Student: Which surface of the target does this nanobody cover?

Tutor: Mostly β-strands, with a few adjoining loops, on a TIGR04255 family protein from Betaproteobacteria. All structures and outcomes here are computed predictions, unconfirmed by experiment.

Student: Here are the sequences, numbered sequentially rather than by an antibody scheme.

Target: MQKKTIKFQAVLFGTFNFPADPDTTFKLMTIFAPLGFMPQVMNVQDPIAGLTSQRLGLTKGSEMQIQFSPDRIDFTAPMPSMDIDIFLNDVVDYVGKLERGSLQFNRVALVIDALFEELSQTESEALRGKLLPQSGINSVEWVARWVTPLSIHNEQYNACFEAVTATGLMMIINGRMHPLSGIKTMHDVSTTPSNTAHRFNVDNLQETLYGISKIILDRDNIF

Starting binder: QVQLVESGGGLVQAGDSLTLSCAASGRTFSTYAMGWFRQHPGKEREFVASITSNGGLAYYADSVKGRFTISRDDVKNMVYLQMNSLKPEDTAVYYCAADRDRYGPFLFPPPDYWGQGTQVTVSS

This is the structural model for those sequences.
Amino acid sequence: MQKKTIKFQAVLFGTFNFPADPDTTFKLMTIFAPLGFMPQVMNVQDPIAGLTSQRLGLTKGSEMQIQFSPDRIDFTAPMPSMDIDIFLNDVVDYVGKLERGSLQFNRVALVIDALFEELSQTESEALRGKLLPQSGINSVEWVARWVTPLSIHNEQYNACFEAVTATGLMMIINGRMHPLSGIKTMHDVSTTPSNTAHRFNVDNLQETLYGISKIILDRDNIF
Amino acid sequence: QVQLVESGGGLVQAGDSLTLSCAASGRTFSTYAMGWFRQHPGKEREFVASITSNGGLAYYADSVKGRFTISRDDVKNMVYLQMNSLKPEDTAVYYCAADRDRYGPFLFPPPDYWGQGTQVTVSS
């Protein structure tokens, strides 16, 4: 059985002003181009209101994406070659470079996806038995999903976990589609939306993200 | 078994319209973001359009903005791509894709679920 992380994602929620205009793009590129980022523009449509707009993003090859929206900033590393600690350090560093580290925000989320591959049928059934209560059933497809409330240093979180058989999943490697087997897991841990205070900033972000990451890693150790 | 099956591809002339459909089966995808990618001969797949799980936002590549419209029907478990004002440059294999909608467009990283693709050929 071999674990492979397939995504890290950190999300900040708040009120942000990074429109896809020349001044904003220039300011960001002055800071982020030396780090290997290039600008990207996304076209966005609200199908109900019929309004169209553009969203600004930054991409560092295949390693990292930063996506800006009025109410959130997303940091995503697909098929990461780095450990979670390096990803989180990078996120904190980038947040410290945005508006000279003056950002304040009211929610934080961390998402980690993994694939447990090269499972024998015996290993797959053992893993299912750890996650689901019913035994003695030869299942070829299953899903386990739950949300657990947590408290970390007096901050309230919702920890969503999902595990699913990888049947029907495909990965694209070098332009070729590869069918997957094994078990895909997702951890999505976020602060609850009920606390709207803009209490997060670059000074406490590292502790917050590392606290979440420790909980996620401890839950994966039962595998 | 989860499956995404594209249909509606074919040969059309420049300026024509075409609607692609994607039928999802094996599970309900109402909590998933859905989208379309395409692959030109000899090139890597590229993003075309995506739509959030609640249908609140749609995202488009620059090359298709204003000509293509993505929509979804969660009751029928279907995703559509309306392609108007087609150009020879739109010739590609079009793929339906899906991923759990977790906090943004699924341009990056690639989605978990993929269809087998449908060919669209636009002649001049």

Each round is compared with the baseline, the best design so far. What does F108E in CDR3 do?

Tutor: Predicted affinity is much lower. Binder Phe108 rests against target Ser62, Gln65 and Pro78; with glutamate, the binder cannot be placed reliably. Partly burying a charge where the ring sat is probably costly.

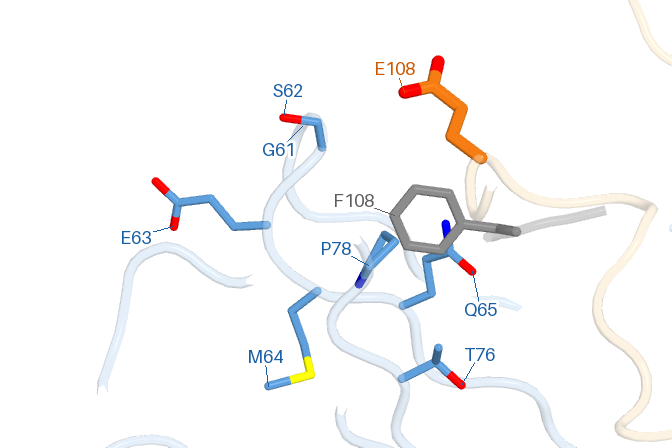
F108E near target Ser62, Gln65 and Pro78, with the old side chain gray, the new one orange and target residues blue. The close-ups each come from a single predicted structure, whose polar contacts are dashed; a bond that most other predictions lack is treated as absent in the text.

Student: What about G55K in CDR2, with G104L and D112N in CDR3?

Tutor: Predicted affinity is higher, and all three enter the baseline. Binder Asn112 keeps the backbone hydrogen bond to target Met170 but gives up aspartate's salt bridge to Lys184. The binder's Lys55 only grazes target Ile48, and its Leu104 finds no consistent partner, while its Phe106 gains contact with target Met42 and Gln67. This round cannot credit any single mutation.

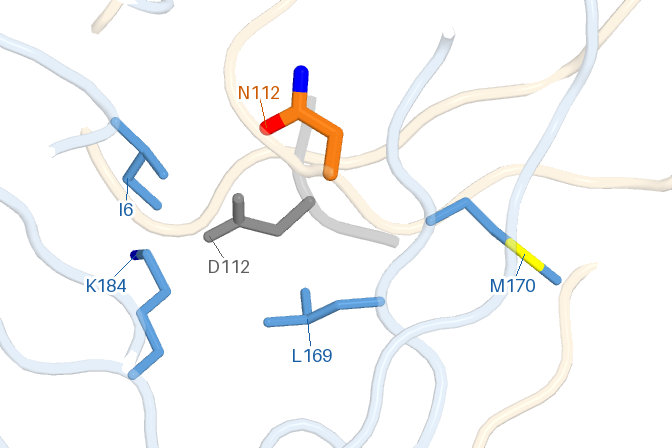
D112N beside target Met170 and Lys184.

Student: And L57N in CDR2?

Tutor: It gives far lower predicted affinity. Binder Leu57 lies against target Asp46, whereas the asparagine variant has no dependable binding position. Leucine may supply nonpolar packing that a polar amide cannot.

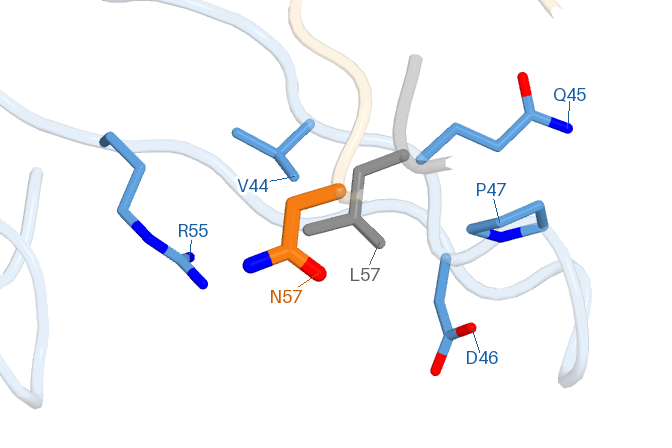
L57N near target Val44, Asp46 and Pro47.

Student: How do D101E, F108I and N112D fare together in CDR3?

Tutor: Predicted affinity comes out lower. Binder Glu101 loses aspartate's salt bridge to target Lys7. Binder Ile108 still touches target Gln65, adding a hydrogen bond through the backbone. Binder Asp112 regains the bridge to target Lys184 but lies near the target's negative Asp113. Either the lost bridge or that repulsion could matter.

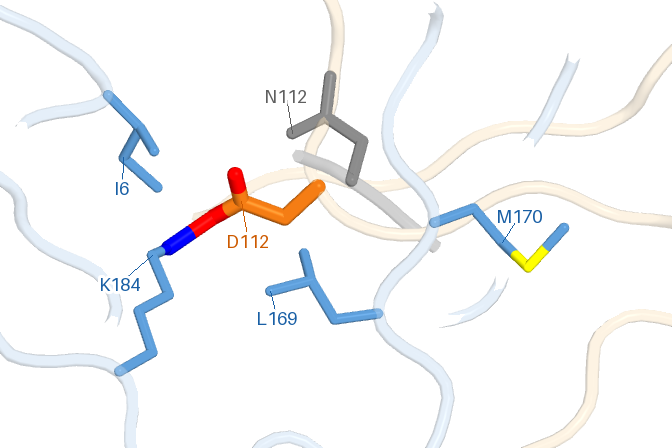
N112D with target Ile6, Met170 and Lys184.

Student: What happens with Y59Q in CDR2?

Tutor: Predicted affinity is sharply lower. Binder Tyr59 sits against target Val44 and hydrogen-bonds to Arg55; glutamine yields no convincing complex. An amide can hydrogen-bond too, so the ring's surface and reach probably count.

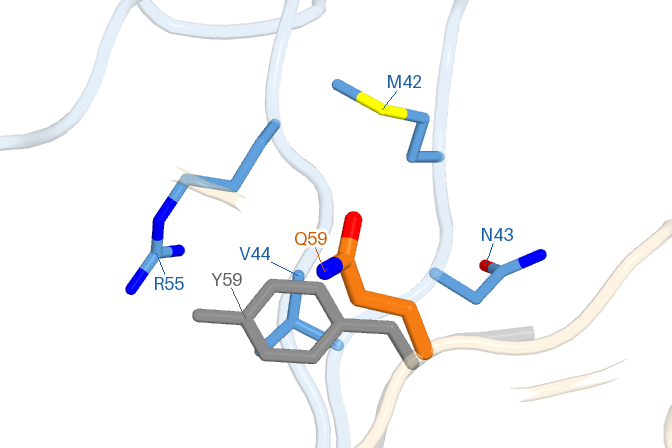
Y59Q near target Met42, Val44 and Arg55.

Student: And the same exchange in CDR3, Y103Q?

Tutor: That lowers predicted affinity. Binder Tyr103 only brushes target Gln9 and Gln67, and glutamine only brushes target Arg72. Other binder residues even gain contacts, so the contacts don't explain the loss.

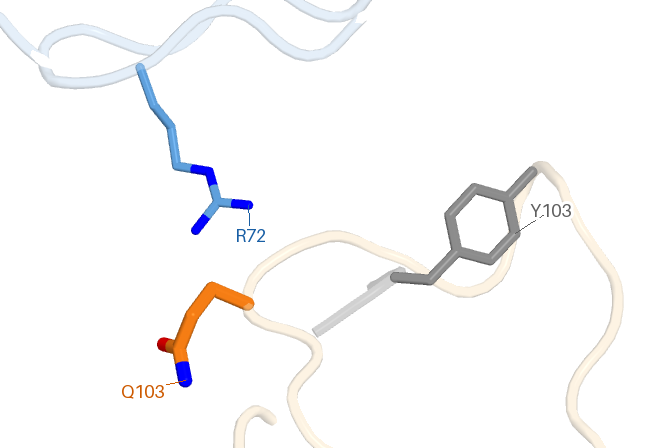
Y103Q near target Arg72, with the old binder laid onto the new pose.

Student: What does P111V in CDR3 do?

Tutor: Predicted affinity is higher, so Val111 joins the baseline. Like proline, it touches target Ile6 and Leu180, and it also reaches Met171. The branched side chain seems to fill this hydrophobic patch better. A new salt bridge from binder Arg102 to target Asp188 may contribute.

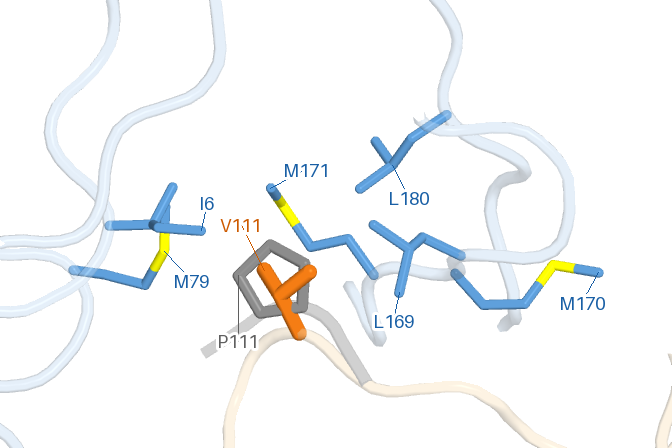
P111V among target Ile6, Met171 and Leu180.

Student: How about R100G, D101E and Y113R, all in CDR3?

Tutor: Together they leave predicted affinity much lower. In the baseline, binder Arg100 and Asp101 form salt bridges to target Glu162 and Lys7 respectively, and binder Tyr113 lies on target Gly168 and Leu169. The variant has no reliable placement, and the blame cannot be divided among its mutations.

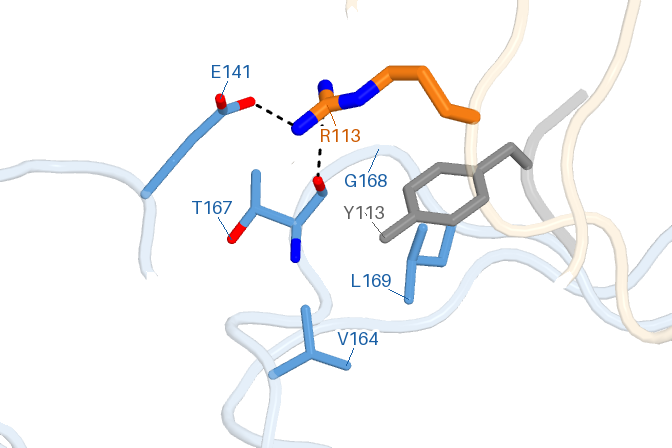
Y113R near target Gly168 and Leu169.

Student: And L107F in the same loop?

Tutor: Predicted affinity is essentially unchanged, so leucine stays. Binder Leu107 skims target Gln65, while phenylalanine settles against Gln65 and Pro78. Meanwhile binder Tyr59 loses its hydrogen bond to target Arg55, and binder Arg102 approaches target Arg72, perhaps cancelling the extra packing.

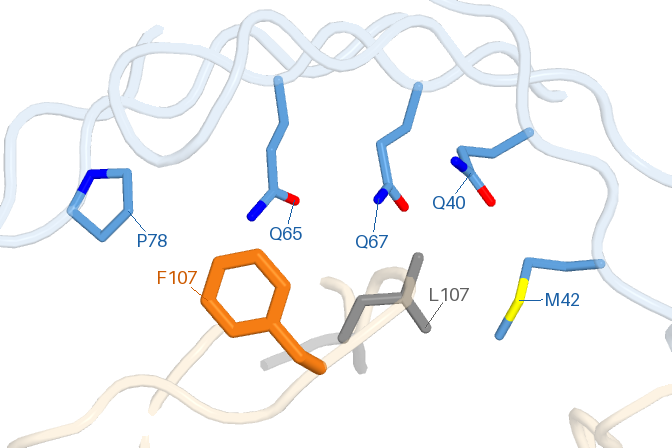
L107F beside target Gln65 and Pro78.

Student: What does N112D do alone?

Tutor: It brings predicted affinity lower. Binder Asp112 gains the salt bridge to target Lys184 but loses the backbone hydrogen bond to Met170, and binder Val111 comes away from target Ile6, Met171 and Leu180. The charge pair apparently cannot repay those losses.

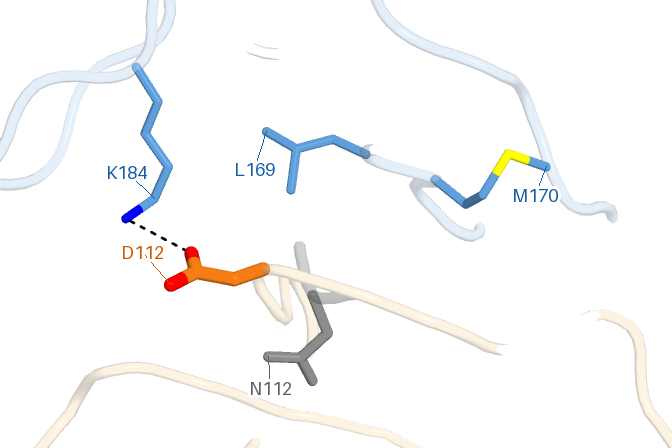
N112D beside target Leu169, Met170 and Lys184.

Student: What about Y103F?

Tutor: Higher predicted affinity makes this the new baseline. In the preceding baseline, binder Tyr103 touches target Val11 and Arg72, yet phenylalanine has no stable contact. Binder Pro105 gains contact with target Met42, while binder Arg102 loses its bridge to target Asp188. These contacts offer no clear explanation. Given the glutamine result, a nonpolar ring may help shape the loop.

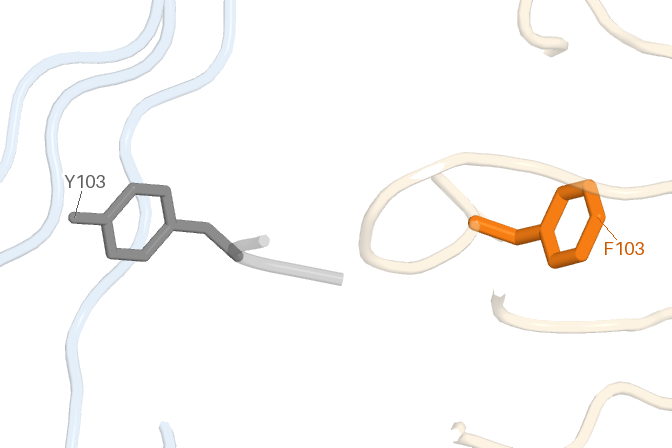
Y103F, with the old binder laid onto the new pose and no target residue close enough to draw.

Student: And next door, R102P?

Tutor: Predicted affinity ends up lower. Binder Arg102 leans on target Arg72, despite the positive charges there and on target Arg55. Proline hardly reaches Arg72, and binder Pro105 leaves target Met42. Lost packing or a constrained backbone may outweigh the relief from repulsion.

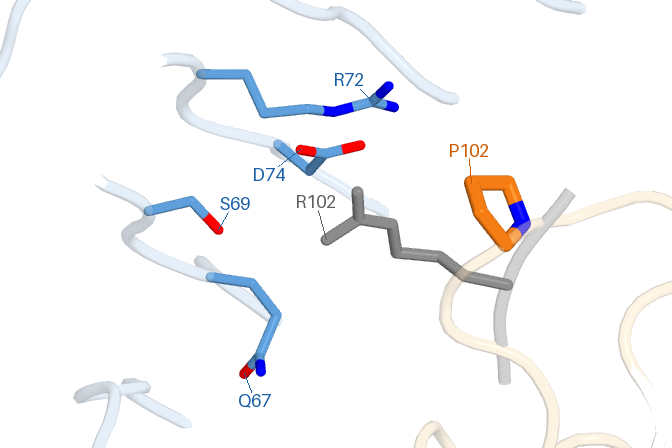
R102P near target Gln67, Arg72 and Asp74.

Student: What does P110I in CDR3 change?

Tutor: Predicted affinity is far lower. Binder Pro110 touches target Met79 and shares a backbone hydrogen bond with Ile172. Isoleucine instead meets target Ile6, Asp113, Met171 and Lys184 as the binder shifts, and binder Tyr59 loses its bond to target Arg55. Proline's rigid ring probably holds the loop in register.

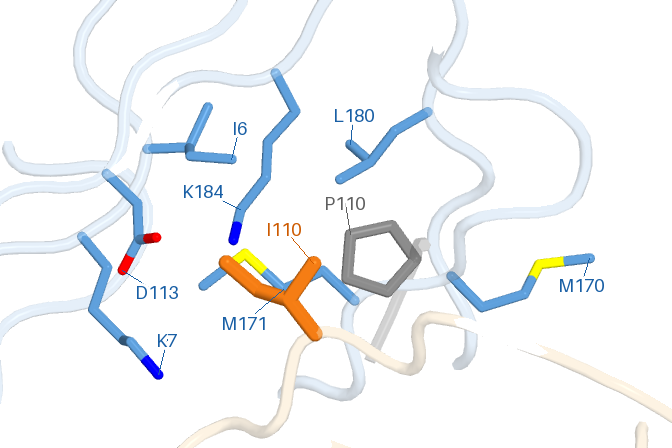
P110I near target Ile6, Asp113, Met171 and Lys184, with the old binder laid onto the new pose.

Student: How does N112Y fare?

Tutor: The result is lower predicted affinity. The backbone bond to target Met170 survives, but the ring adds no contact. Binder Phe106 and Leu107 lose target Gln40 and Pro78 respectively, although binder Leu104 gains target Gln67. The added bulk may rearrange the loop.

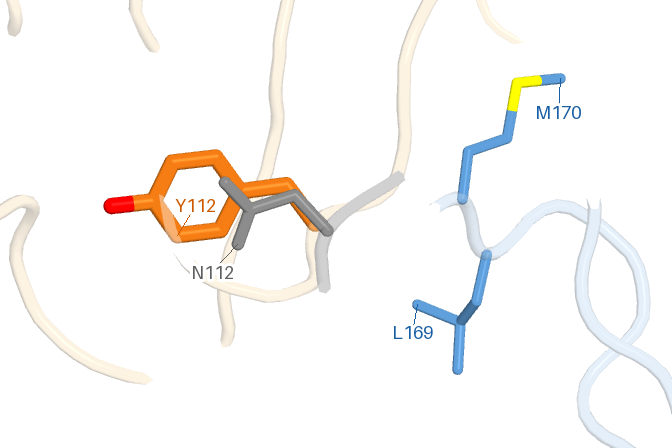
N112Y beside target Leu169 and Met170.

Student: And R27E in CDR1?

Tutor: Predicted affinity is lower with glutamate. Binder Arg27 lightly touches target Val143, Glu162 and Val164; glutamate grazes only Val143. Reversing the charge near target Glu162 may be unfavorable, though such faint contacts make that tentative.

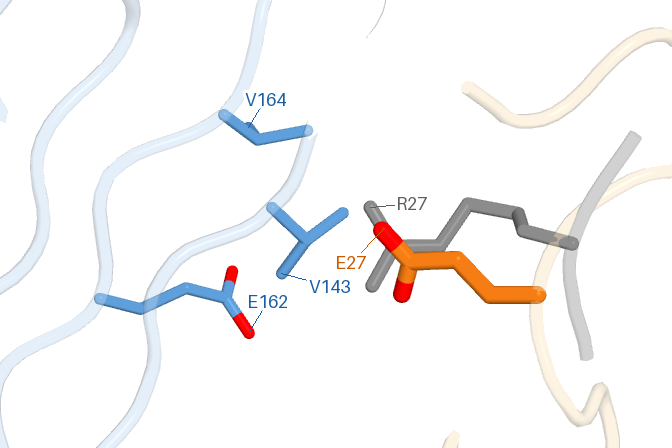
R27E near target Val143, Glu162 and Val164.

Student: Which design is best overall?

Tutor: The one carrying G55K, Y103F, G104L, P111V and D112N. Its predicted affinity is much higher than the starting binder's, and its interface is modelled with moderate confidence.

Final binder: QVQLVESGGGLVQAGDSLTLSCAASGRTFSTYAMGWFRQHPGKEREFVASITSNKGLAYYADSVKGRFTISRDDVKNMVYLQMNSLKPEDTAVYYCAADRDRFLPFLFPPVNYWGQGTQVTVSS

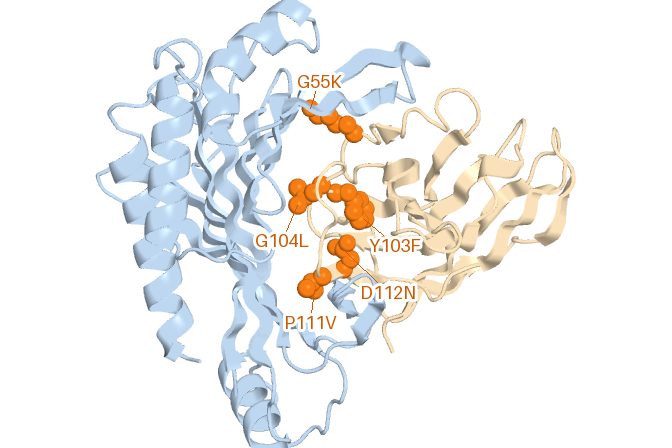
The final complex, with the target pale blue, the binder pale orange and side chains that differ from the start as orange spheres.

Student: So what does this target want from a binder?

Tutor: The predictions favor backbone pairing with two target strands, supported by nonpolar packing. Binder Ala58 and Tyr60 pair with target Gln45 and Asn43, flanked by the binder's hydrophobic Leu57 and aromatic Tyr59. Binder Pro110 and Asn112 pair with target Ile172 and Met170. There the preference is for rigid proline at 110, valine at 111 to fill the hydrophobic patch, and neutral asparagine over aspartate or tyrosine at 112.

Elsewhere on the binder, they favor phenylalanine at 103 and 108 and arginine at 27 and 102. Arg100, Asp101 and Tyr113 look worth keeping, though that evidence comes from combined mutations. They disfavor polar amides at 57, 59 and 103, negative charge at 27, 108 and 112, and trading backbone pairing for a salt bridge or extra side-chain contact.